How does a small helical protein hold on to a surface where aromatic rings lie among charged side chains? Covering a ring releases ordered water, but covering a charge costs energy unless a polar partner replaces the water lost. This was the problem posed by a largely helical site on a DNA alkylation repair protein from Brevibacillus.

Target sequence: MLSSLLPFTLLAEREYQYVAMDLLEKRKKQLTPEHLPWIVHWITTKSWWDTVDYLAAHTTGKLFSLYPELIRPNVTAWVQGDDIWLARTAILFQLSYKAKTDQELLFSLIESCAASNQFFIQKAIGWSLREYAKTEPEAVRGFAERTVLSNLSKREALKHLG

The starting design was a 65-residue minibinder that met the site with two helices: MTELERAQSMLEFVLMQQDIAEDRIEWIREHGEPNPPENIAVLQRQLAFLKNRAERLREQIAELQ

Here is the predicted structure of the unmutated complex.
């Protein structure tokens, strides 16, 4: 029975993915633009959302900090494409950038995705805004007030702003 | 980045993944969408895995402090 085997397969696959993530974290300073197609492949073909989020925030975020010229051509295409995990990556790659966040780009990417009915997109919008609010609370408050966001996105974005 | 700082960063990440899993389960229940029981069961097993990982990270952080 295939359904009785899926839980074991998923658990084993999860363990392997965590090992791969740990190895990648130790090597992320050595990322080059030639690694981007492999990262994209991983995001689109074998990803659980926590793997996607790690690839977005830690791996893609690091690659883009090393090679900022890669950012706009890729993230613009990702939010216009059909893969929600790439769109989620475009929203989340600046998660740890703090004061180095490109605010205009972040808000523009979120606006491109704001009408999405996909849970994982709505949650990514909320999470990225909540995290950025730790650095720029008034900018996030103003953006959330002037932008039509889903209830989930808005609740998450404003969670710690009151 | 020190070993302590890395463990603390990973704990924060894991706690966020727990939040996502919990919100996803609530989303499925709230919207009443027919999902295979397998999807909810997968999310519950993932949540249990993430909780165990968070506990191990807390123990590691406690040992490093």
């Amino acid at each position: 029975m295939l359904s009785s085997l899926l839980p074991f397969t998923l658990l084993a696959e999860r363990e392997y993915q965590y090992v791969a993530m740990d190895l990648l974290e130790k090597r992320k300073k050595q990322l080059t633009p030639e690694h981007l197609p492999w990262i994209v492949h991983w995001i689109t073909t074998k990803s659980w959302w926590d793997t996607v989020d790690y690839l977005a925030a830690h791996t893609t975020g690091k690659l883009f900090s090393l090679y900022p010229e890669l950012i706009r051509p890729n993230v613009t295409a990702w939010v216009q494409g059909d893969d929600i995990w790439l769109a989620r990556t475009a929203i989340l790659f600046q998660l740890s950038y703090k004061a180095k966040t490109d605010q205009e780009l972040l808000f523009s990417l979120i606006e491109s995705c704001a009408a999405s009915n996909q849970f994982f997109i709505q949650k990514a919008i909320g999470w990225s805004l909540r995290e950025y609010a730790k650095t720029e609370p008034e900018a996030v408050r103003g953006f959330a007030e002037r932008t039509v966001l889903s209830n989930l996105s808005k609740r998450e974005a404003l969670k710690h702003l009151g | 980045m020190t070993e302590l700082e890395r463990a603390q960063s990973m704990l924060e990440f894991v706690l966020m993944q727990q939040d996502i899993a919990e919100d996803r389960i609530e989303w499925i229940r709230e919207h009443g969408e027919p999902n295979p029981p397998e999807n909810i069961a997968v999310l519950q097993r993932q949540l249990a895995f993430l909780k165990n990982r968070a506990e191990r990270l807390r123990e590691q952080i406690a040992e490093l402090q």

All structures and outcomes here were computed rather than measured, and real binding may differ. At each step, one or two mutations were made in the best binder so far, the incumbent, and the variant was compared with it.

The first step was D23M, in helix 1. Binder Asp23 lay against target Phe119 and formed a salt bridge with target Lys123. Predicted engagement of the target waned sharply, and the starting design remained the incumbent. The variant could not be placed reliably on the target, so any reason is tentative, but methionine has no charge to offer the lysine.

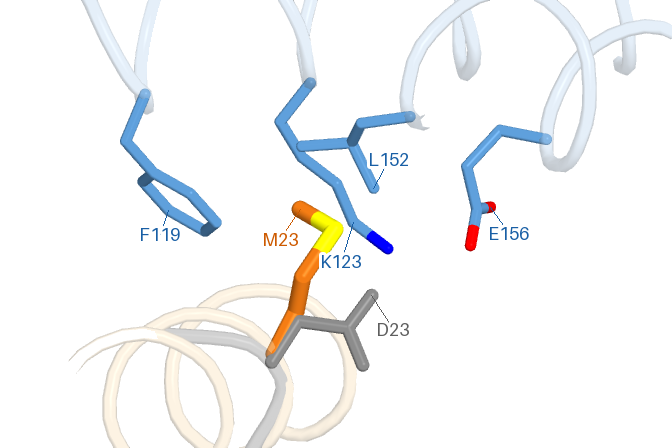
D23M laid onto the earlier design's pose, with the old side chain gray, the new one orange, and target Phe119, Lys123, Leu152 and Glu156 blue. In every panel, a dashed line is a polar contact in that particular model; the text follows the consensus of the predictions, so the two can differ.

Next, A21V was paired with E38P. Binder Ala21, in helix 1, touched target Trp49, while Glu38, in binder helix 2, had no regular partner. Modelled binding was impaired, and the pair was dropped. Valine still touched the tryptophan and proline made no lasting contact, so the contacts do not explain the loss. Both residues generally suit helices less well than those they replaced.

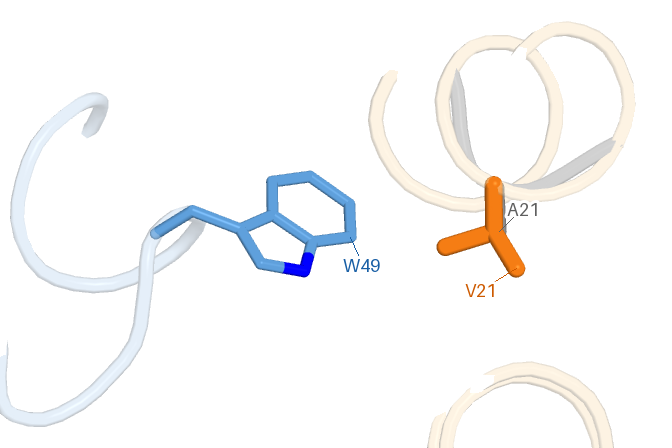
A21V beside target Trp49.

The third step combined E38L with F49D in helix 2. Of the two old residues, only Phe49 met the target, at Tyr18. The substitutions reduced predicted affinity and were not kept. Neither new side chain held a contact. Losing the ring, and placing an acid near target Glu15, offers a plausible reason, though neither mutation was tested alone.

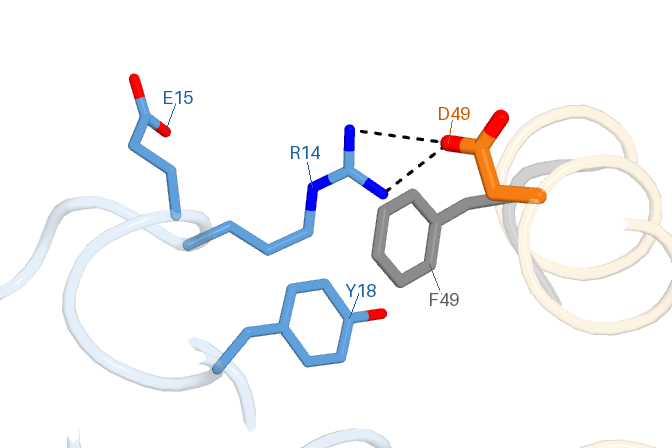
F49D with target Arg14, Glu15 and Tyr18.

Q17S and D23T followed. Binder Gln17 hydrogen-bonded from helix 1 to target Trp49 and Asp53, and binder Asp23 paired with target Lys123. Computed engagement waned, leaving the incumbent in place. Serine retained only target Asp50, and threonine only target Phe119. The missing hydrogen bonds, the missing salt bridge or both could account for the decline.

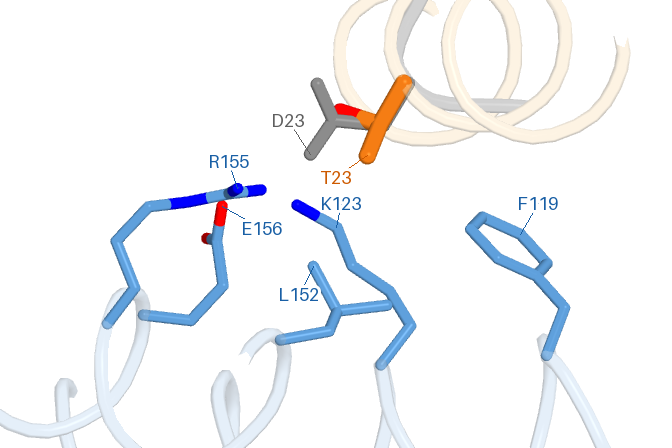
D23T among target Phe119, Lys123, Arg155 and Glu156.

The fifth step introduced I20Y and Q46Y. Binder Ile20 nestled among target Trp49, Phe119, Lys123 and Trp127, while binder Gln46 reached from helix 2 to target Arg14 and Trp49. Predicted binding was severely impaired, and the variant was discarded. No dependable bound arrangement emerged. Tyrosine may have been too large for the space around position 20, but the two effects could not be separated.

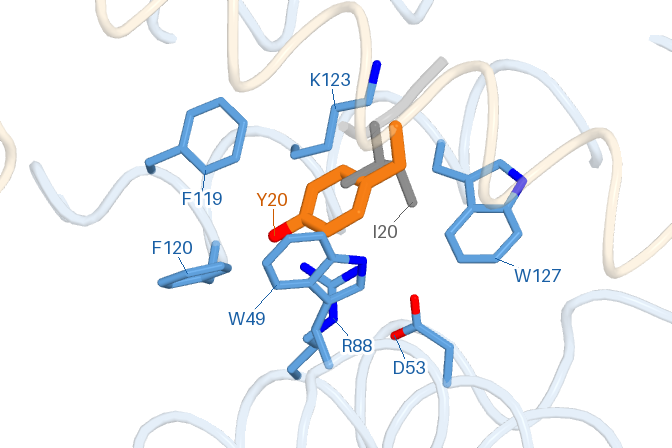
I20Y among target Trp49, Phe119, Lys123 and Trp127.

Q46K then changed that same glutamine alone, beside target Arg14 and Trp49. The substitution enhanced predicted affinity, and the variant became the incumbent. Lysine kept the tryptophan contact and added a salt bridge to target Asp50. Reaching this extra partner apparently outweighed the nearby positive charge of target Arg14.

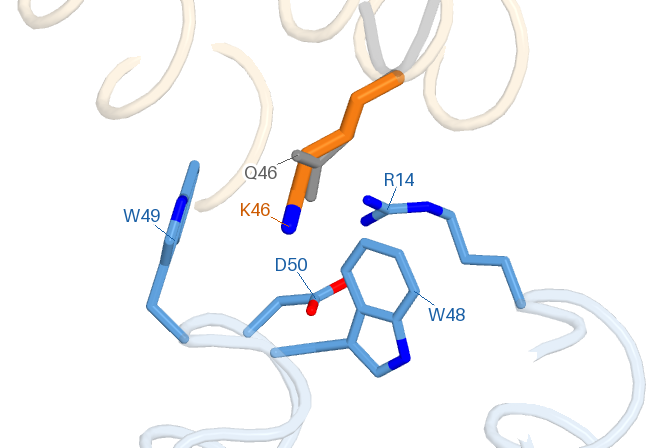
Q46K with target Arg14, Trp48, Trp49 and Asp50.

The seventh step joined Q44K to K46F. Binder Gln44 had no stable contact, whereas Lys46 held the bridge to target Asp50. Modelled engagement intensified, and both mutations were carried forward. Binder Lys44 found no partner, but Phe46 settled against target Arg14, Trp48, Trp49 and Asp50. Elsewhere, binder Arg53 gained a bridge to target Glu15, and binder Asp19 lost one to target Lys159. A broad ring probably filled the space better than lysine, although a contribution from Q44K could not be excluded.

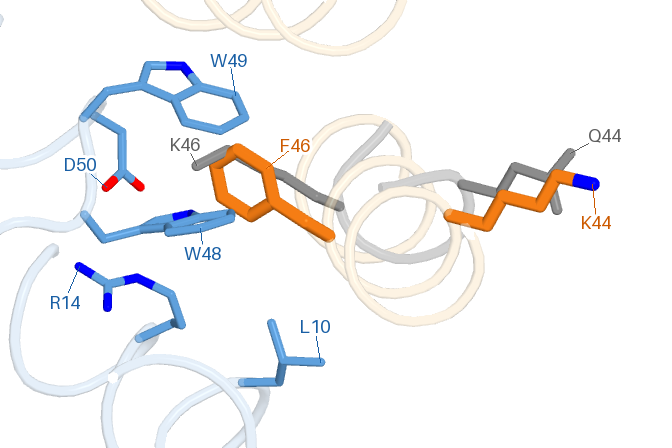
K46F and Q44K, with target Leu10, Arg14, Trp48, Trp49 and Asp50.

F13R and R53K came next. Binder Phe13, in helix 1, rested on target Asp50, Asp53 and Tyr54, and binder Arg53, in helix 2, met target Glu15 and Tyr18. Predicted binding was roughly preserved, and the incumbent stayed. The new arginine lay along target Tyr54 and His58, while the lysine kept target Tyr18 without the salt bridge. Binder Asp19 regained target Lys159, so gains and losses may have cancelled.

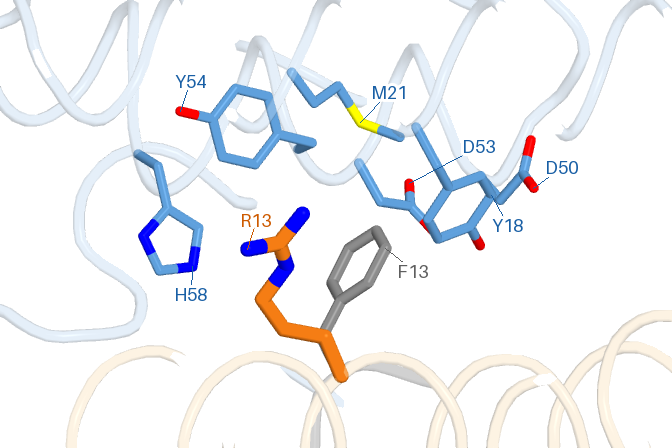
F13R with target Asp50, Asp53, Tyr54 and His58.

The ninth step was D19L, in helix 1. Binder Asp19 bridged to target Lys123 but also sat near the like charge of target Glu156. The substitution reduced computed affinity and was set aside. Leucine made no persistent contact, and binder Asp23 lost a bridge to target Arg155. The acid's attraction to this basic patch seemed to matter more than its repulsion from the glutamate.

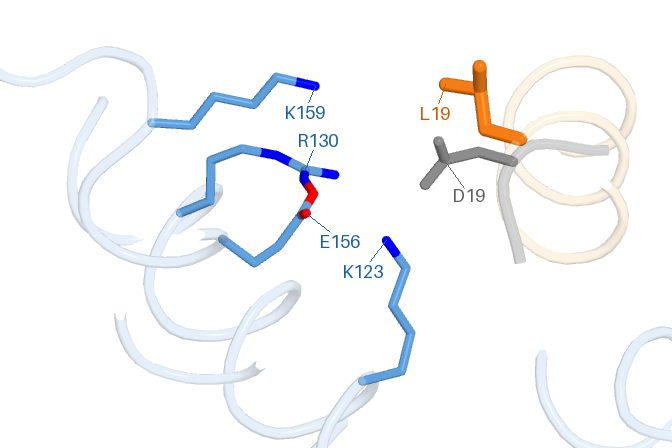
D19L with target Lys123, Arg130, Glu156 and Lys159.

L43I and F49W were then made in helix 2. Binder Leu43 touched target Trp48 and Trp49, and binder Phe49 by now touched target Arg14, Glu15 and Tyr18. Predicted engagement intensified, giving a new incumbent. Isoleucine stayed against target Trp49. The binder's new tryptophan kept the old ring's partners, reached target Leu11 and hydrogen-bonded to target Glu15, while binder Arg53 lost its contacts. A larger ring bearing an NH donor plausibly suited this mixed patch, though L43I may have shared in the gain.

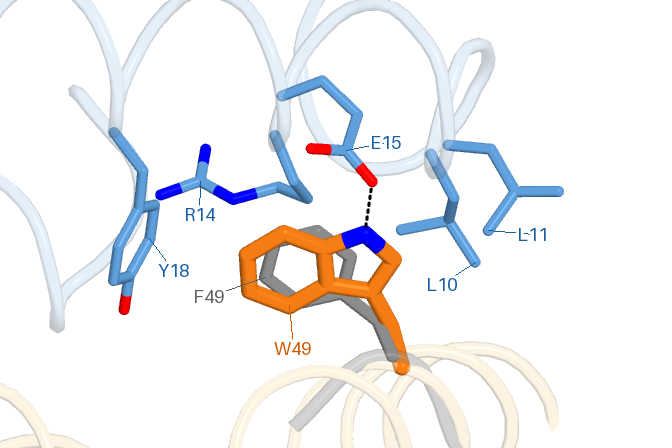
F49W with target Leu11, Arg14, Glu15 and Tyr18.

The eleventh step paired F13N with E38F. In this incumbent, binder Phe13 contacted target Tyr18, Asp50, Asp53 and Tyr54, and binder Glu38 touched target Trp48. Modelled binding was greatly impaired, and neither mutation was kept. The new phenylalanine met target Trp48 and Trp49, but asparagine held nothing, and binder Arg6 and Met10 lost their partners too. The likeliest reading was that a short polar residue at position 13 left this end of helix 1 unsupported, though E38F may also have contributed.

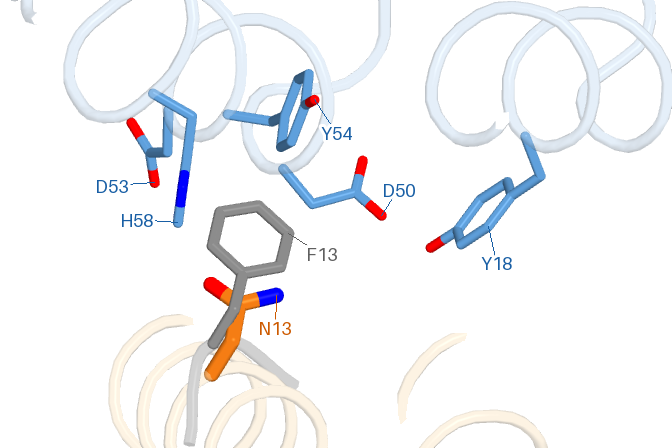
F13N with target Tyr18, Asp50, Asp53 and Tyr54.

D19E and P36A followed. Binder Asp19 was paired with target Lys123, while Pro36, early in binder helix 2, had no regular contact. The substitutions enhanced predicted affinity, and both entered the incumbent. Glutamate bridged to target Arg130 as well as Lys123, and alanine stayed off the interface. The extra methylene probably gave the acid useful reach, but an effect of alanine on the helix remained possible.

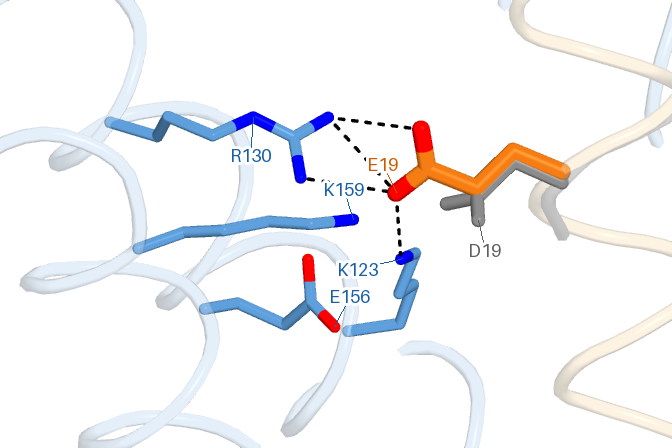
D19E with target Lys123, Arg130, Glu156 and Lys159.

The thirteenth step combined Q17K and R45V. Binder Gln17 still hydrogen-bonded to target Trp49 and Asp53, and binder Arg45, in helix 2, leaned on target Pro7. Computed engagement waned steeply, and the incumbent stood. Lysine formed salt bridges with target Asp50 and Asp53, while valine only grazed the proline. Glutamine's hydrogen bonds were gone, however, and binder Phe13 lost target Tyr18 and Asp50. The new bridges may not have repaid the cost of burying a charge.

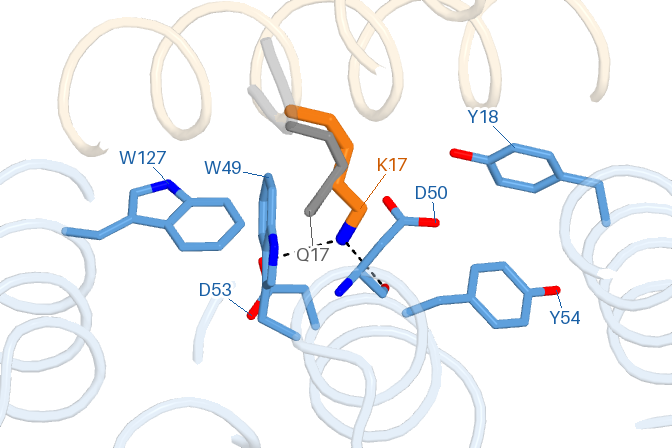
Q17K with target Trp49, Asp50 and Asp53.

R45V was then made alone, again replacing the arginine beside target Pro7. Predicted binding was essentially preserved, and the mutation was not adopted. Valine touched target Pro7 and Leu11, apparently an adequate substitute. This pointed to Q17K as the main cause of the preceding loss.

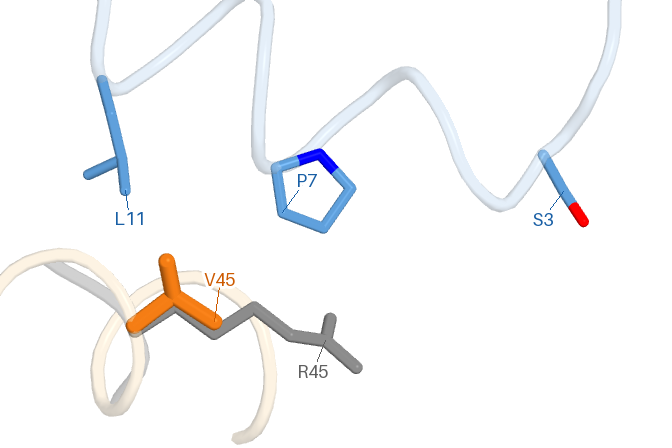
R45V with target Ser3, Pro7 and Leu11.

The fifteenth step made M10A and Q17A in helix 1. Binder Met10 lay against target Tyr18, and binder Gln17 met target Trp49, Asp50 and Asp53. The substitutions reduced expected affinity and were dropped. Binder Ala10 had no lasting contact, while Ala17 touched target Asp50 and made a backbone hydrogen bond to target Trp49. The bond to target Asp53 vanished, and binder Ile20 parted from target Trp127, suggesting a looser fit to which either truncation could have contributed.

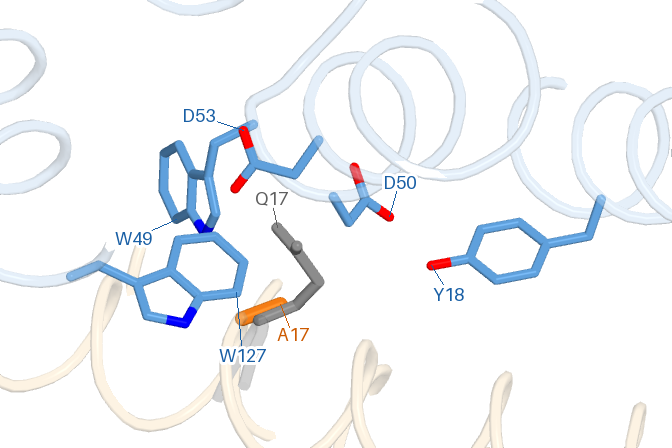
Q17A with target Trp49, Asp50, Asp53 and Trp127.

S9L replaced a helix 1 serine that only brushed target His58. Modelled engagement persisted almost unchanged, so the incumbent was retained. Leucine made fuller contact with the histidine, and binder Met1 reached target Glu25. Added contact at this edge of the site seemed to be worth little.

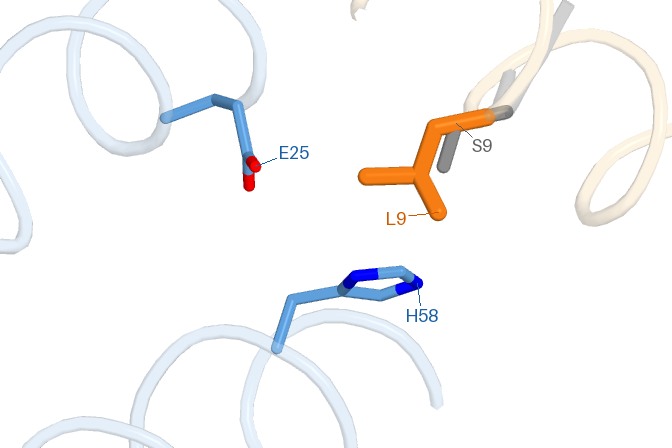
S9L with target Glu25 and His58.

The seventeenth step brought M10I and Q17Y, replacing the methionine beside target Tyr18 and the glutamine bonded to target Trp49 and Asp53. Predicted binding was badly impaired, and the pair was rejected. Isoleucine scarcely reached target Asp22. Tyrosine bonded to the backbone of target Asp50 instead of glutamine's partners, and binder Phe13 lost target Tyr18, Asp50 and Asp53. The bulky ring may have displaced its neighbour, although the share due to M10I was unknown.

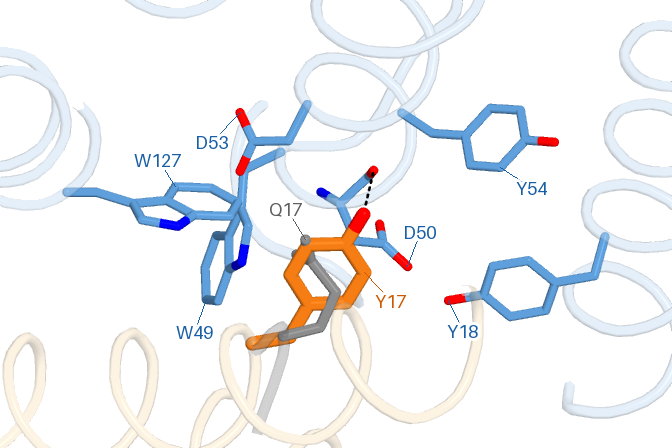
Q17Y with target Trp49, Asp50, Asp53 and Tyr54.

M10F next changed only the methionine that touched target Tyr18. The substitution was about neutral for predicted affinity and was not carried forward. Phenylalanine kept that contact and added target Met21 and Tyr54. The contacts do not explain why the wider footprint brought no benefit.

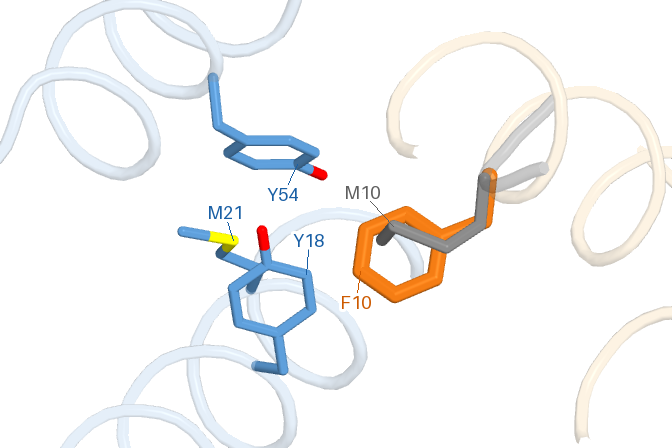
M10F with target Tyr18, Met21 and Tyr54.

The nineteenth step paired F13R with V42F. Binder Phe13 sat among target Tyr18, Asp50, Asp53 and Tyr54, and binder Val42, in helix 2, touched target Leu6 and Trp48. Computed engagement waned, and the incumbent held. Arginine again lay along target Tyr54 and His58. The new phenylalanine met target Leu10, Leu11 and Trp48, while binder Trp49 lost target Leu11. Since F13R had been tolerated alongside R53K, crowding at position 42 was a reasonable suspect, but the incumbent had changed since that comparison.

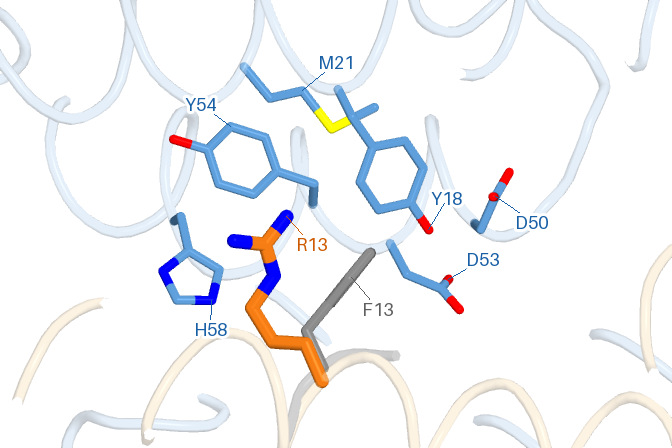
F13R with target Tyr18, Asp50, Asp53, Tyr54 and His58.

The best design overall was therefore the incumbent from the twelfth step, carrying D19E, P36A, L43I, Q44K, Q46F and F49W. It was predicted to bind far better than the starting design, and its interface was modelled with confidence.

Final sequence: MTELERAQSMLEFVLMQQEIAEDRIEWIREHGEPNAPENIAVIKRFLAWLKNRAERLREQIAELQ

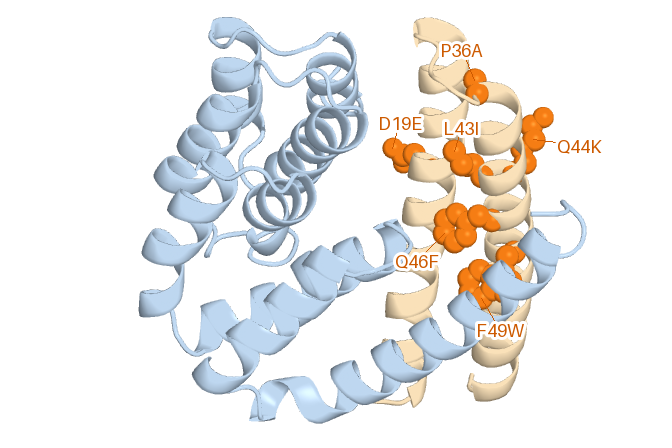
The final complex, with the target pale blue, the binder pale orange and the side chains that differ from the start as orange spheres.

On binder helix 1, the predictions favored keeping Phe13 against target Tyr18 and Tyr54, a neutral Gln17 hydrogen-bonded to target Trp49 and Asp53, and a compact, hydrophobic Ile20 among target Trp49, Phe119 and Trp127. They also favored acids at positions 19 and 23 facing target Lys123, with glutamate at 19 long enough to reach target Arg130. Binder Arg24 and Trp27 covered target Phe119 but were never varied. On helix 2, the preferred designs carried large rings: Phe46 beside target Trp48 and Trp49, and tryptophan at binder position 49, combining broad contact with a hydrogen bond to target Glu15.

The predictions argued against hydrophobic replacements for either acid, and every variant that replaced binder Gln17 fared worse. Asparagine at 13, tyrosines at 20 and 46, valine at 21, proline at 38, phenylalanine at 42 and aspartate at 49 were also suspect, although each was seen only in a double mutant. Binder positions 9, 10 and 45 each tolerated a hydrophobic substitution without gaining from it. On the whole, the predictions favored a binder that covered the central rings closely while giving the surrounding polar groups suitable partners.